# Antibody Fv changes against precorrin-2 dehydrogenase

The target was precorrin-2 dehydrogenase from Pseudomonadota, possibly a single domain of it.

Target sequence: MDHLPIFCQLRDRDCLIVGGGDVAERKARLLLEAGARLTVNALTFIPQFTVWANEGMLTLVEGPFDETLLDSCWLAIAGRSQPLTTIPSGDRSH

Starting Fv, numbered sequentially along each chain: VH: QVHLQQSGAELLRPGTSVKMSCKASGYISKYLYIGWTKQRPGHGLEWIGDIHPEYGYTNYNEKFKGKATLTADKSSSTAYMQFSSLTSEDSAIYYCARNLVAVLQGPTYDYWGQGTSVTVSS VL: DIILTQDELSNPVTSGESVSISCRSSKSVEGYGGRQLLNWFLQRPGQSPQLLIYLASNRYSGVSDRFSGSGSGTDFTLEISRVKAEDVGVYYCQQSLGGLPTFGGGTKLEIK

All structures and outcomes here were predicted by computation, and none was measured in an experiment.

## Candidate 1

The changes were heavy-chain Tyr31Gly, Tyr33Glu and Ala102Arg. The first tyrosine had packed against target Thr44, Phe45, Thr50 and Glu62, the second against Thr50 and Asn54, while the alanine grazed the Leu60–Glu62 strand. The modelled interaction got weaker, with no reliable pose. Losing the aromatic rings probably removed useful packing.

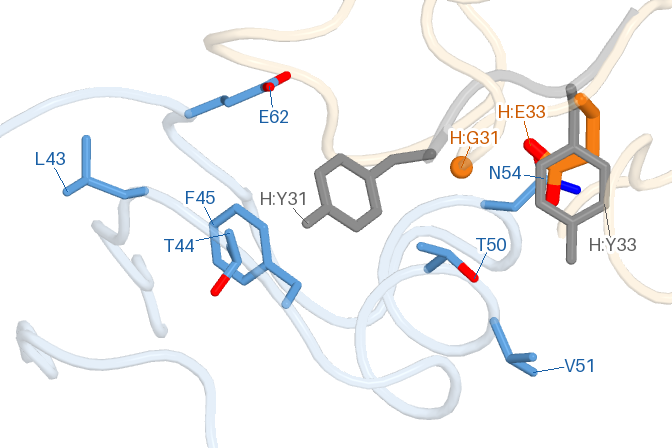
Heavy-chain Tyr31Gly and Tyr33Glu on the earlier pose near target Phe45, Thr50 and Asn54, with old side chains gray, new ones orange and target residues blue. Each close-up shows one of several predicted models, with close polar atoms joined by dashes; the text goes by what most predictions agree on, which may be fewer bonds.

## Candidate 2

Heavy-chain Leu104Phe and Gln105Met came with light-chain Gly33Glu. The leucine had rested on target Ala53 and Leu60, the glutamine had hydrogen-bonded to Thr59, and the glycine's backbone to Arg37. The combination was expected to hurt. No dependable pose emerged, leaving the cause unclear.

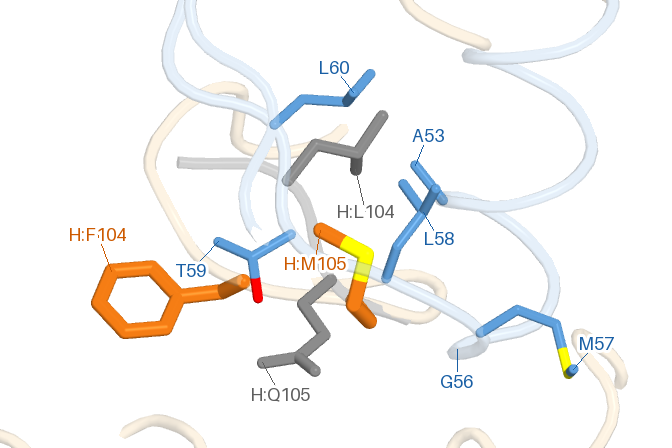
Heavy-chain Leu104Phe and Gln105Met near target Ala53, Thr59 and Leu60.

## Candidate 3

Heavy-chain Asn59Arg, Val103Trp and Pro107Asp replaced residues with only faint contacts, the valine to target Thr59 and Leu60, the others to Asn54. The modelled interaction weakened. The Fv could not be placed reliably, perhaps because tryptophan was too bulky or the loop needed proline's rigidity.

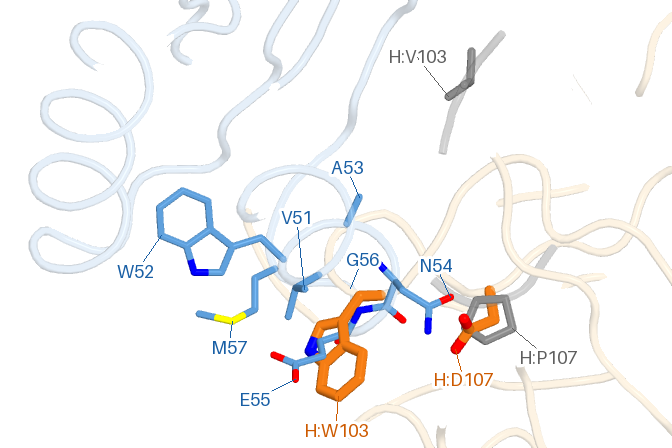
Heavy-chain Val103Trp and Pro107Asp on the earlier pose near target Ala53–Met57.

## Candidate 4

Heavy-chain Val101Phe altered a residue without a consistent contact, and light-chain Gly33Leu altered the backbone partner of target Arg37. The pair was expected to hurt. The pose became uncertain, and either larger side chain may have crowded its loop.

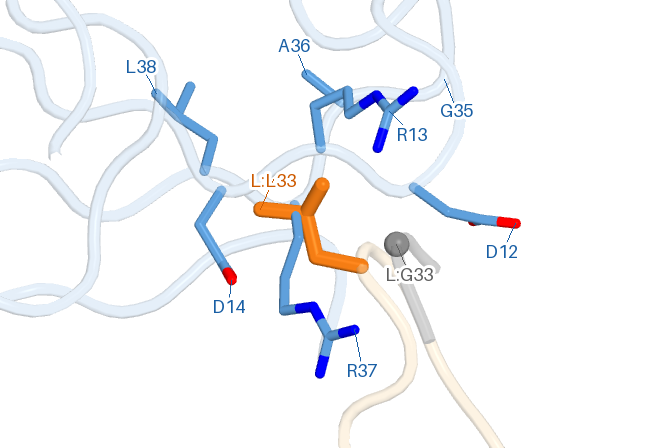
Light-chain Gly33Leu on the earlier pose near target Gly35–Leu38.

## Candidate 5

Heavy-chain Tyr31Gly and His52Tyr were combined with light-chain Gly33Pro. The tyrosine had covered the target's Thr44–Phe45 loop, the histidine had brushed Thr50, and the glycine had bonded to Arg37. The modelled interaction was weaker, without a trustworthy pose. As in candidate 1, the missing tyrosine was a plausible cause.

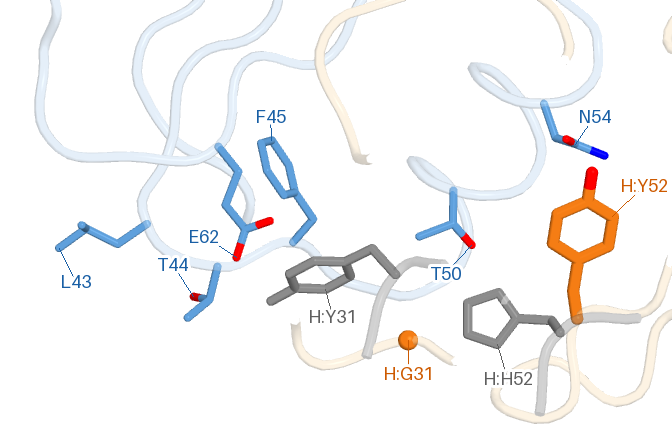
Heavy-chain Tyr31Gly and His52Tyr on the earlier pose near target Thr44, Phe45 and Thr50.

## Candidate 6

This candidate carried heavy-chain Asn99Lys and Thr108Ile with light-chain Pro101Val. Only the asparagine had made a steady contact, a hydrogen bond to target Asn54. The modelled interaction got much stronger, and this became the running best.

The lysine kept that bond, and the other new residues made no regular contact. Elsewhere, light-chain Tyr32 and Arg35 gained hydrogen bonds to the backbone of target Gly56 and Leu58, while bonds to Ala53, Thr59 and Arg37 were lost. The loops may have settled differently, but no single change could be credited.

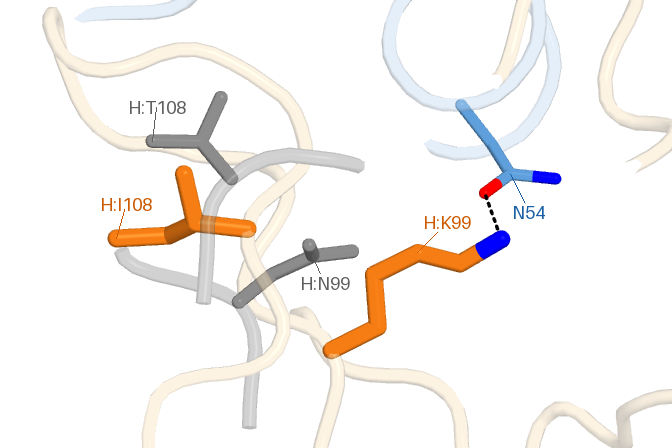
Heavy-chain Asn99Lys and Thr108Ile with target Asn54.

## Candidate 7

Heavy-chain Val103Lys and Gln105Lys accompanied light-chain Tyr32Arg. The valine had grazed target Thr59 and Leu60, and the glutamine by now lacked a steady partner. The tyrosine had packed on target Leu32 and Met57 and bonded backbone to backbone with Gly56. The set was expected to help and was carried forward.

Heavy-chain Lys103 formed a salt bridge with target Glu62, and Lys105 lay against Thr59. The arginine kept the Gly56 and Met57 contacts and hydrogen-bonded to the target's Leu32 backbone. The new charge pair was a likely contributor.

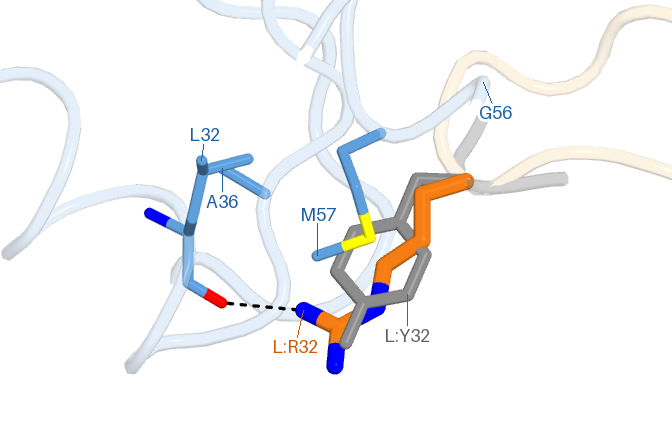
Light-chain Tyr32Arg near target Leu32, Gly56 and Met57.

## Candidate 8

Heavy-chain Tyr55Trp changed a ring lying on target Pro47, and heavy-chain Leu104Gly removed a side chain that no longer had a steady contact. The modelled interaction strengthened, making this the running best.

The tryptophan stayed on Pro47, and the glycine formed a backbone hydrogen bond with target Leu60, although contacts with Leu58 and Thr59 were lost. A broader ring may have covered the proline better, and glycine may have eased the loop against the strand.

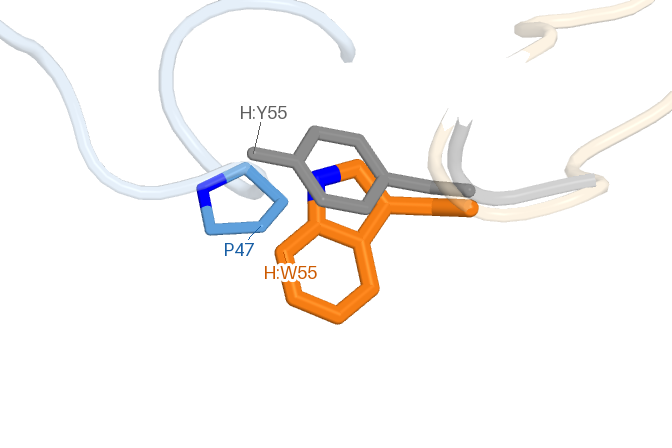
Heavy-chain Tyr55Trp beside target Pro47.

## Candidate 9

Heavy-chain His52Leu and light-chain Gly33Pro replaced a histidine now hydrogen-bonded to target Thr50 and a glycine now paired with the Gly56 backbone. The modelled interaction stayed about the same, and the running best stood.

Both bonds disappeared, but the proline packed on target Ala36 and Arg37, and light-chain Arg32 reached Arg37, Leu38 and Thr39. These gains apparently offset the losses.

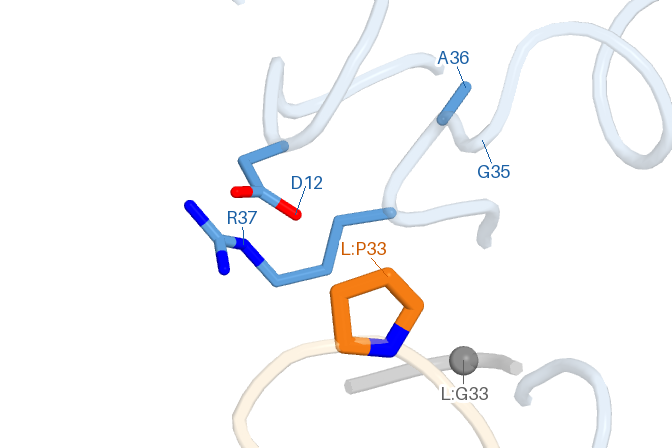
Light-chain Gly33Pro near target Ala36 and Arg37, with the old binder laid onto the new pose.

## Candidate 10

Heavy-chain Gly104Ile and light-chain Gly33Leu put side chains on glycines bonded to the backbone of target Leu60 and Gly56, respectively. This was expected to hurt badly.

The leucine packed on target Arg37, Met57 and Leu58, but the isoleucine only skimmed the strand. The Leu60 and Gly56 bonds vanished, as did the backbone bond and salt bridge to Glu62. Branched isoleucine may have displaced the heavy-chain loop.

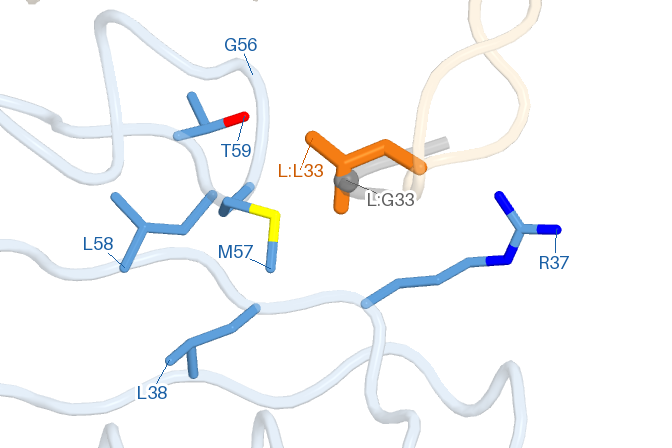
Light-chain Gly33Leu near target Arg37, Met57 and Leu58.

## Candidate 11

Heavy-chain His52Phe and Lys103Pro came with light-chain Leu97Phe. The old residues had, in order, hydrogen-bonded to target Thr50, formed the salt bridge with Glu62 and brushed Glu55. The modelled interaction got far weaker, and no credible pose remained. Proline lacks both lysine's charge and a backbone NH, so it probably suited the strand poorly.

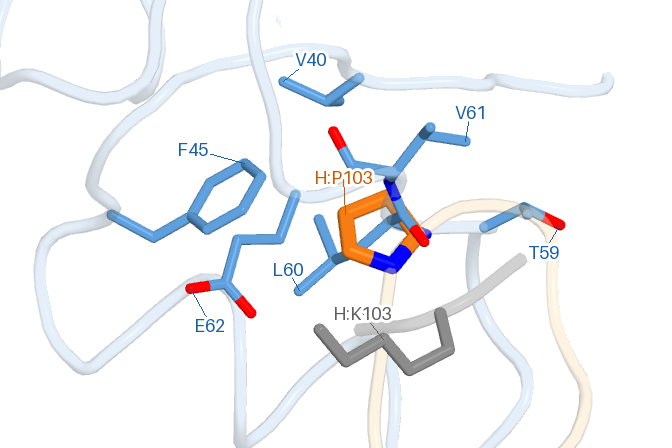
Heavy-chain Lys103Pro on the earlier pose near target Thr59–Glu62.

## Candidate 12

Heavy-chain Val101Arg joined light-chain Gly33Asp and Arg35Leu. The valine had nestled against target Thr50, Ala53 and Asn54, the glycine had bonded to Gly56, and the arginine had grazed Thr59. The changes were expected to hurt greatly. With the pose unresolved, one possibility was that a long, charged residue could not fit the valine's place on the helix.

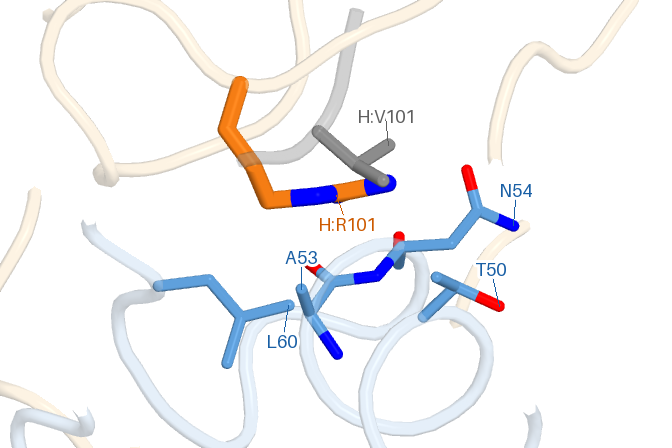
Heavy-chain Val101Arg on the earlier pose near target Thr50, Ala53 and Asn54.

## Candidate 13

Heavy-chain Tyr33Phe was tried with light-chain Gly33Lys and Gly34Arg. The tyrosine had packed on target Asn54, and the glycines had bonded to Gly56 and brushed Arg37, respectively. The modelled interaction weakened sharply.

The phenylalanine packed on target Thr50 and Asn54, and the lysine traded the Gly56 bond for a salt bridge with Asp14. The new arginine sat against target Arg37, where repulsion may have outweighed those gains.

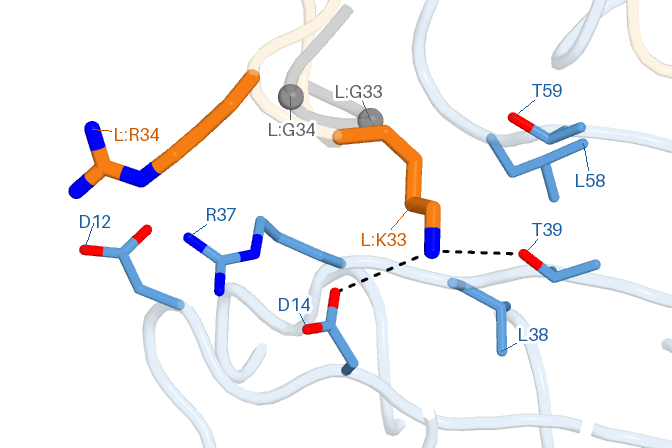
Light-chain Gly33Lys and Gly34Arg near target Asp14, Arg37 and Thr39.

## Candidate 14

The changes were heavy-chain Ala102Gly and light-chain Leu37Ile. The alanine had packed on target Leu60 and bonded to the Glu62 backbone, while the leucine lightly touched Glu55 and Gly56. The modelled interaction got weaker.

The glycine kept the backbone bond but lost the packing, suggesting that the methyl group mattered. The isoleucine packed on target Gly56, whose bond to light-chain Gly33 was lost, another possible cause.

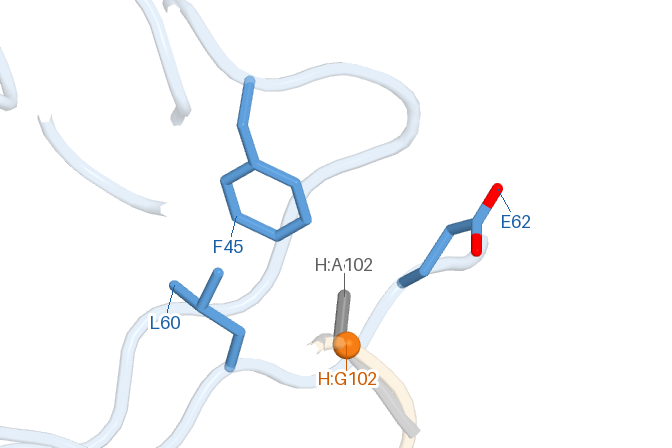
Heavy-chain Ala102Gly near target Phe45, Leu60 and Glu62.

## Candidate 15

Heavy-chain Gly104Ser came with light-chain Arg32Tyr and Leu37Ile. The glycine had bonded to target Leu60, the arginine had bonded to Gly56 and packed on Met57, and the leucine had grazed Glu55 and Gly56. A much weaker modelled interaction resulted.

The serine kept the Leu60 bond, the tyrosine packed on target Leu32 and Met57, and the isoleucine made little contact. Losing the Glu62 salt bridge and the Gly56 backbone bonds probably accounted for the drop.

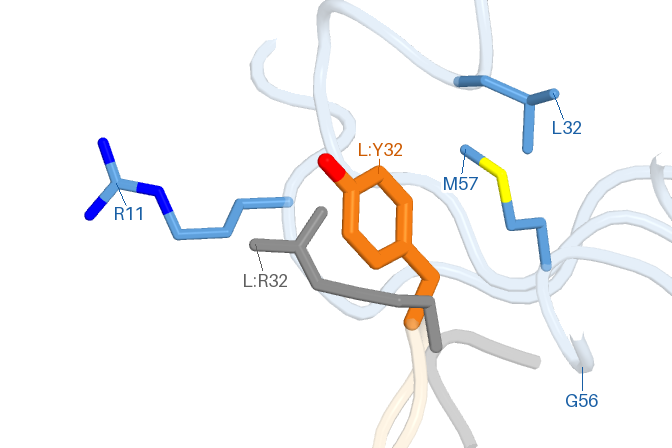
Light-chain Arg32Tyr near target Leu32, Gly56 and Met57.

## Candidate 16

Heavy-chain Ala102Leu and Gly104Gln were combined with light-chain Arg32Trp. The old residues had bonded to the backbone of target Glu62, Leu60 and Gly56, respectively. The set was expected to hurt considerably.

The tryptophan kept its Gly56 bond, and the leucine packed on target Leu60. The glutamine reached Thr39, but the original heavy-chain backbone bonds at both changed positions and the Glu62 salt bridge were gone. Added bulk may have shifted the loop along the strand.

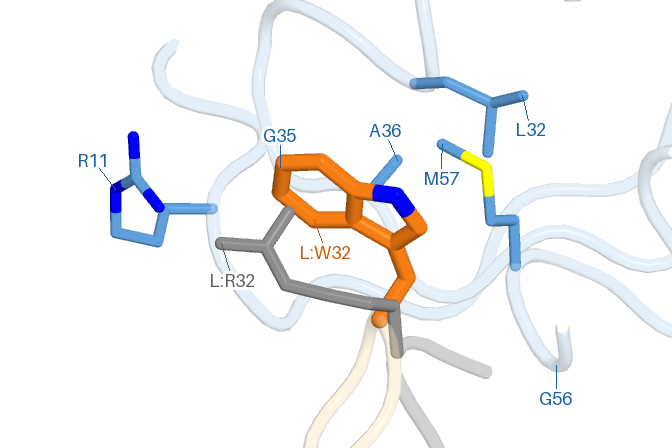
Light-chain Arg32Trp near target Gly35, Gly56 and Met57.

## The final design

Candidate 8 was the best overall, with a confidently modelled interface and far stronger predicted binding than the start. It carried heavy-chain Tyr55Trp, Asn99Lys, Val103Lys, Leu104Gly, Gln105Lys and Thr108Ile, plus light-chain Tyr32Arg and Pro101Val.

Final sequence: VH: QVHLQQSGAELLRPGTSVKMSCKASGYISKYLYIGWTKQRPGHGLEWIGDIHPEWGYTNYNEKFKGKATLTADKSSSTAYMQFSSLTSEDSAIYYCARKLVAKGKGPIYDYWGQGTSVTVSS VL: DIILTQDELSNPVTSGESVSISCRSSKSVEGRGGRQLLNWFLQRPGQSPQLLIYLASNRYSGVSDRFSGSGSGTDFTLEISRVKAEDVGVYYCQQSLGGLVTFGGGTKLEIK

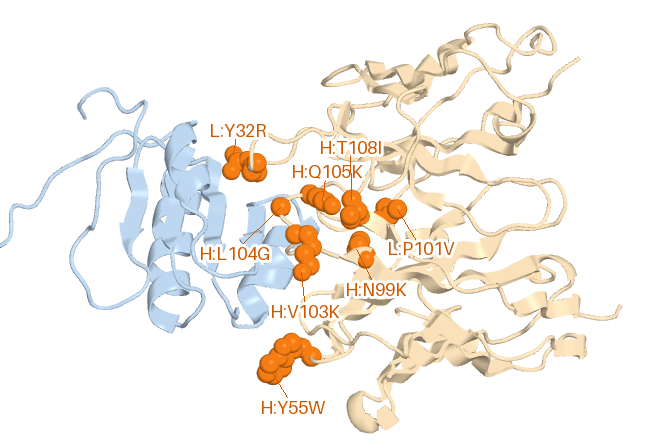
The final complex, with the target pale blue, the binder pale orange and side chains differing from the start as orange spheres.

## What the predictions favor

Along the target's Leu60–Glu62 strand, the predictions favored a close-fitting heavy-chain CDR3, with small Ala102 and Gly104 making backbone bonds and positive Lys103 meeting Glu62. Around target Phe45, Pro47 and the following helix, they favored aromatic heavy-chain residues at 31, 33, 55 and 57, compact Val101, and Lys99 as a hydrogen-bond partner for Asn54. In the light chain, Arg32 and Gly33 held the target's Gly56 backbone, although proline at 33 was tolerated in one combination.

The predictions argued against removing the heavy-chain aromatic rings, enlarging heavy-chain positions 101, 102 or 104, and putting arginine at light-chain 34 beside target Arg37. Every candidate combined changes, so these preferences remain inferences.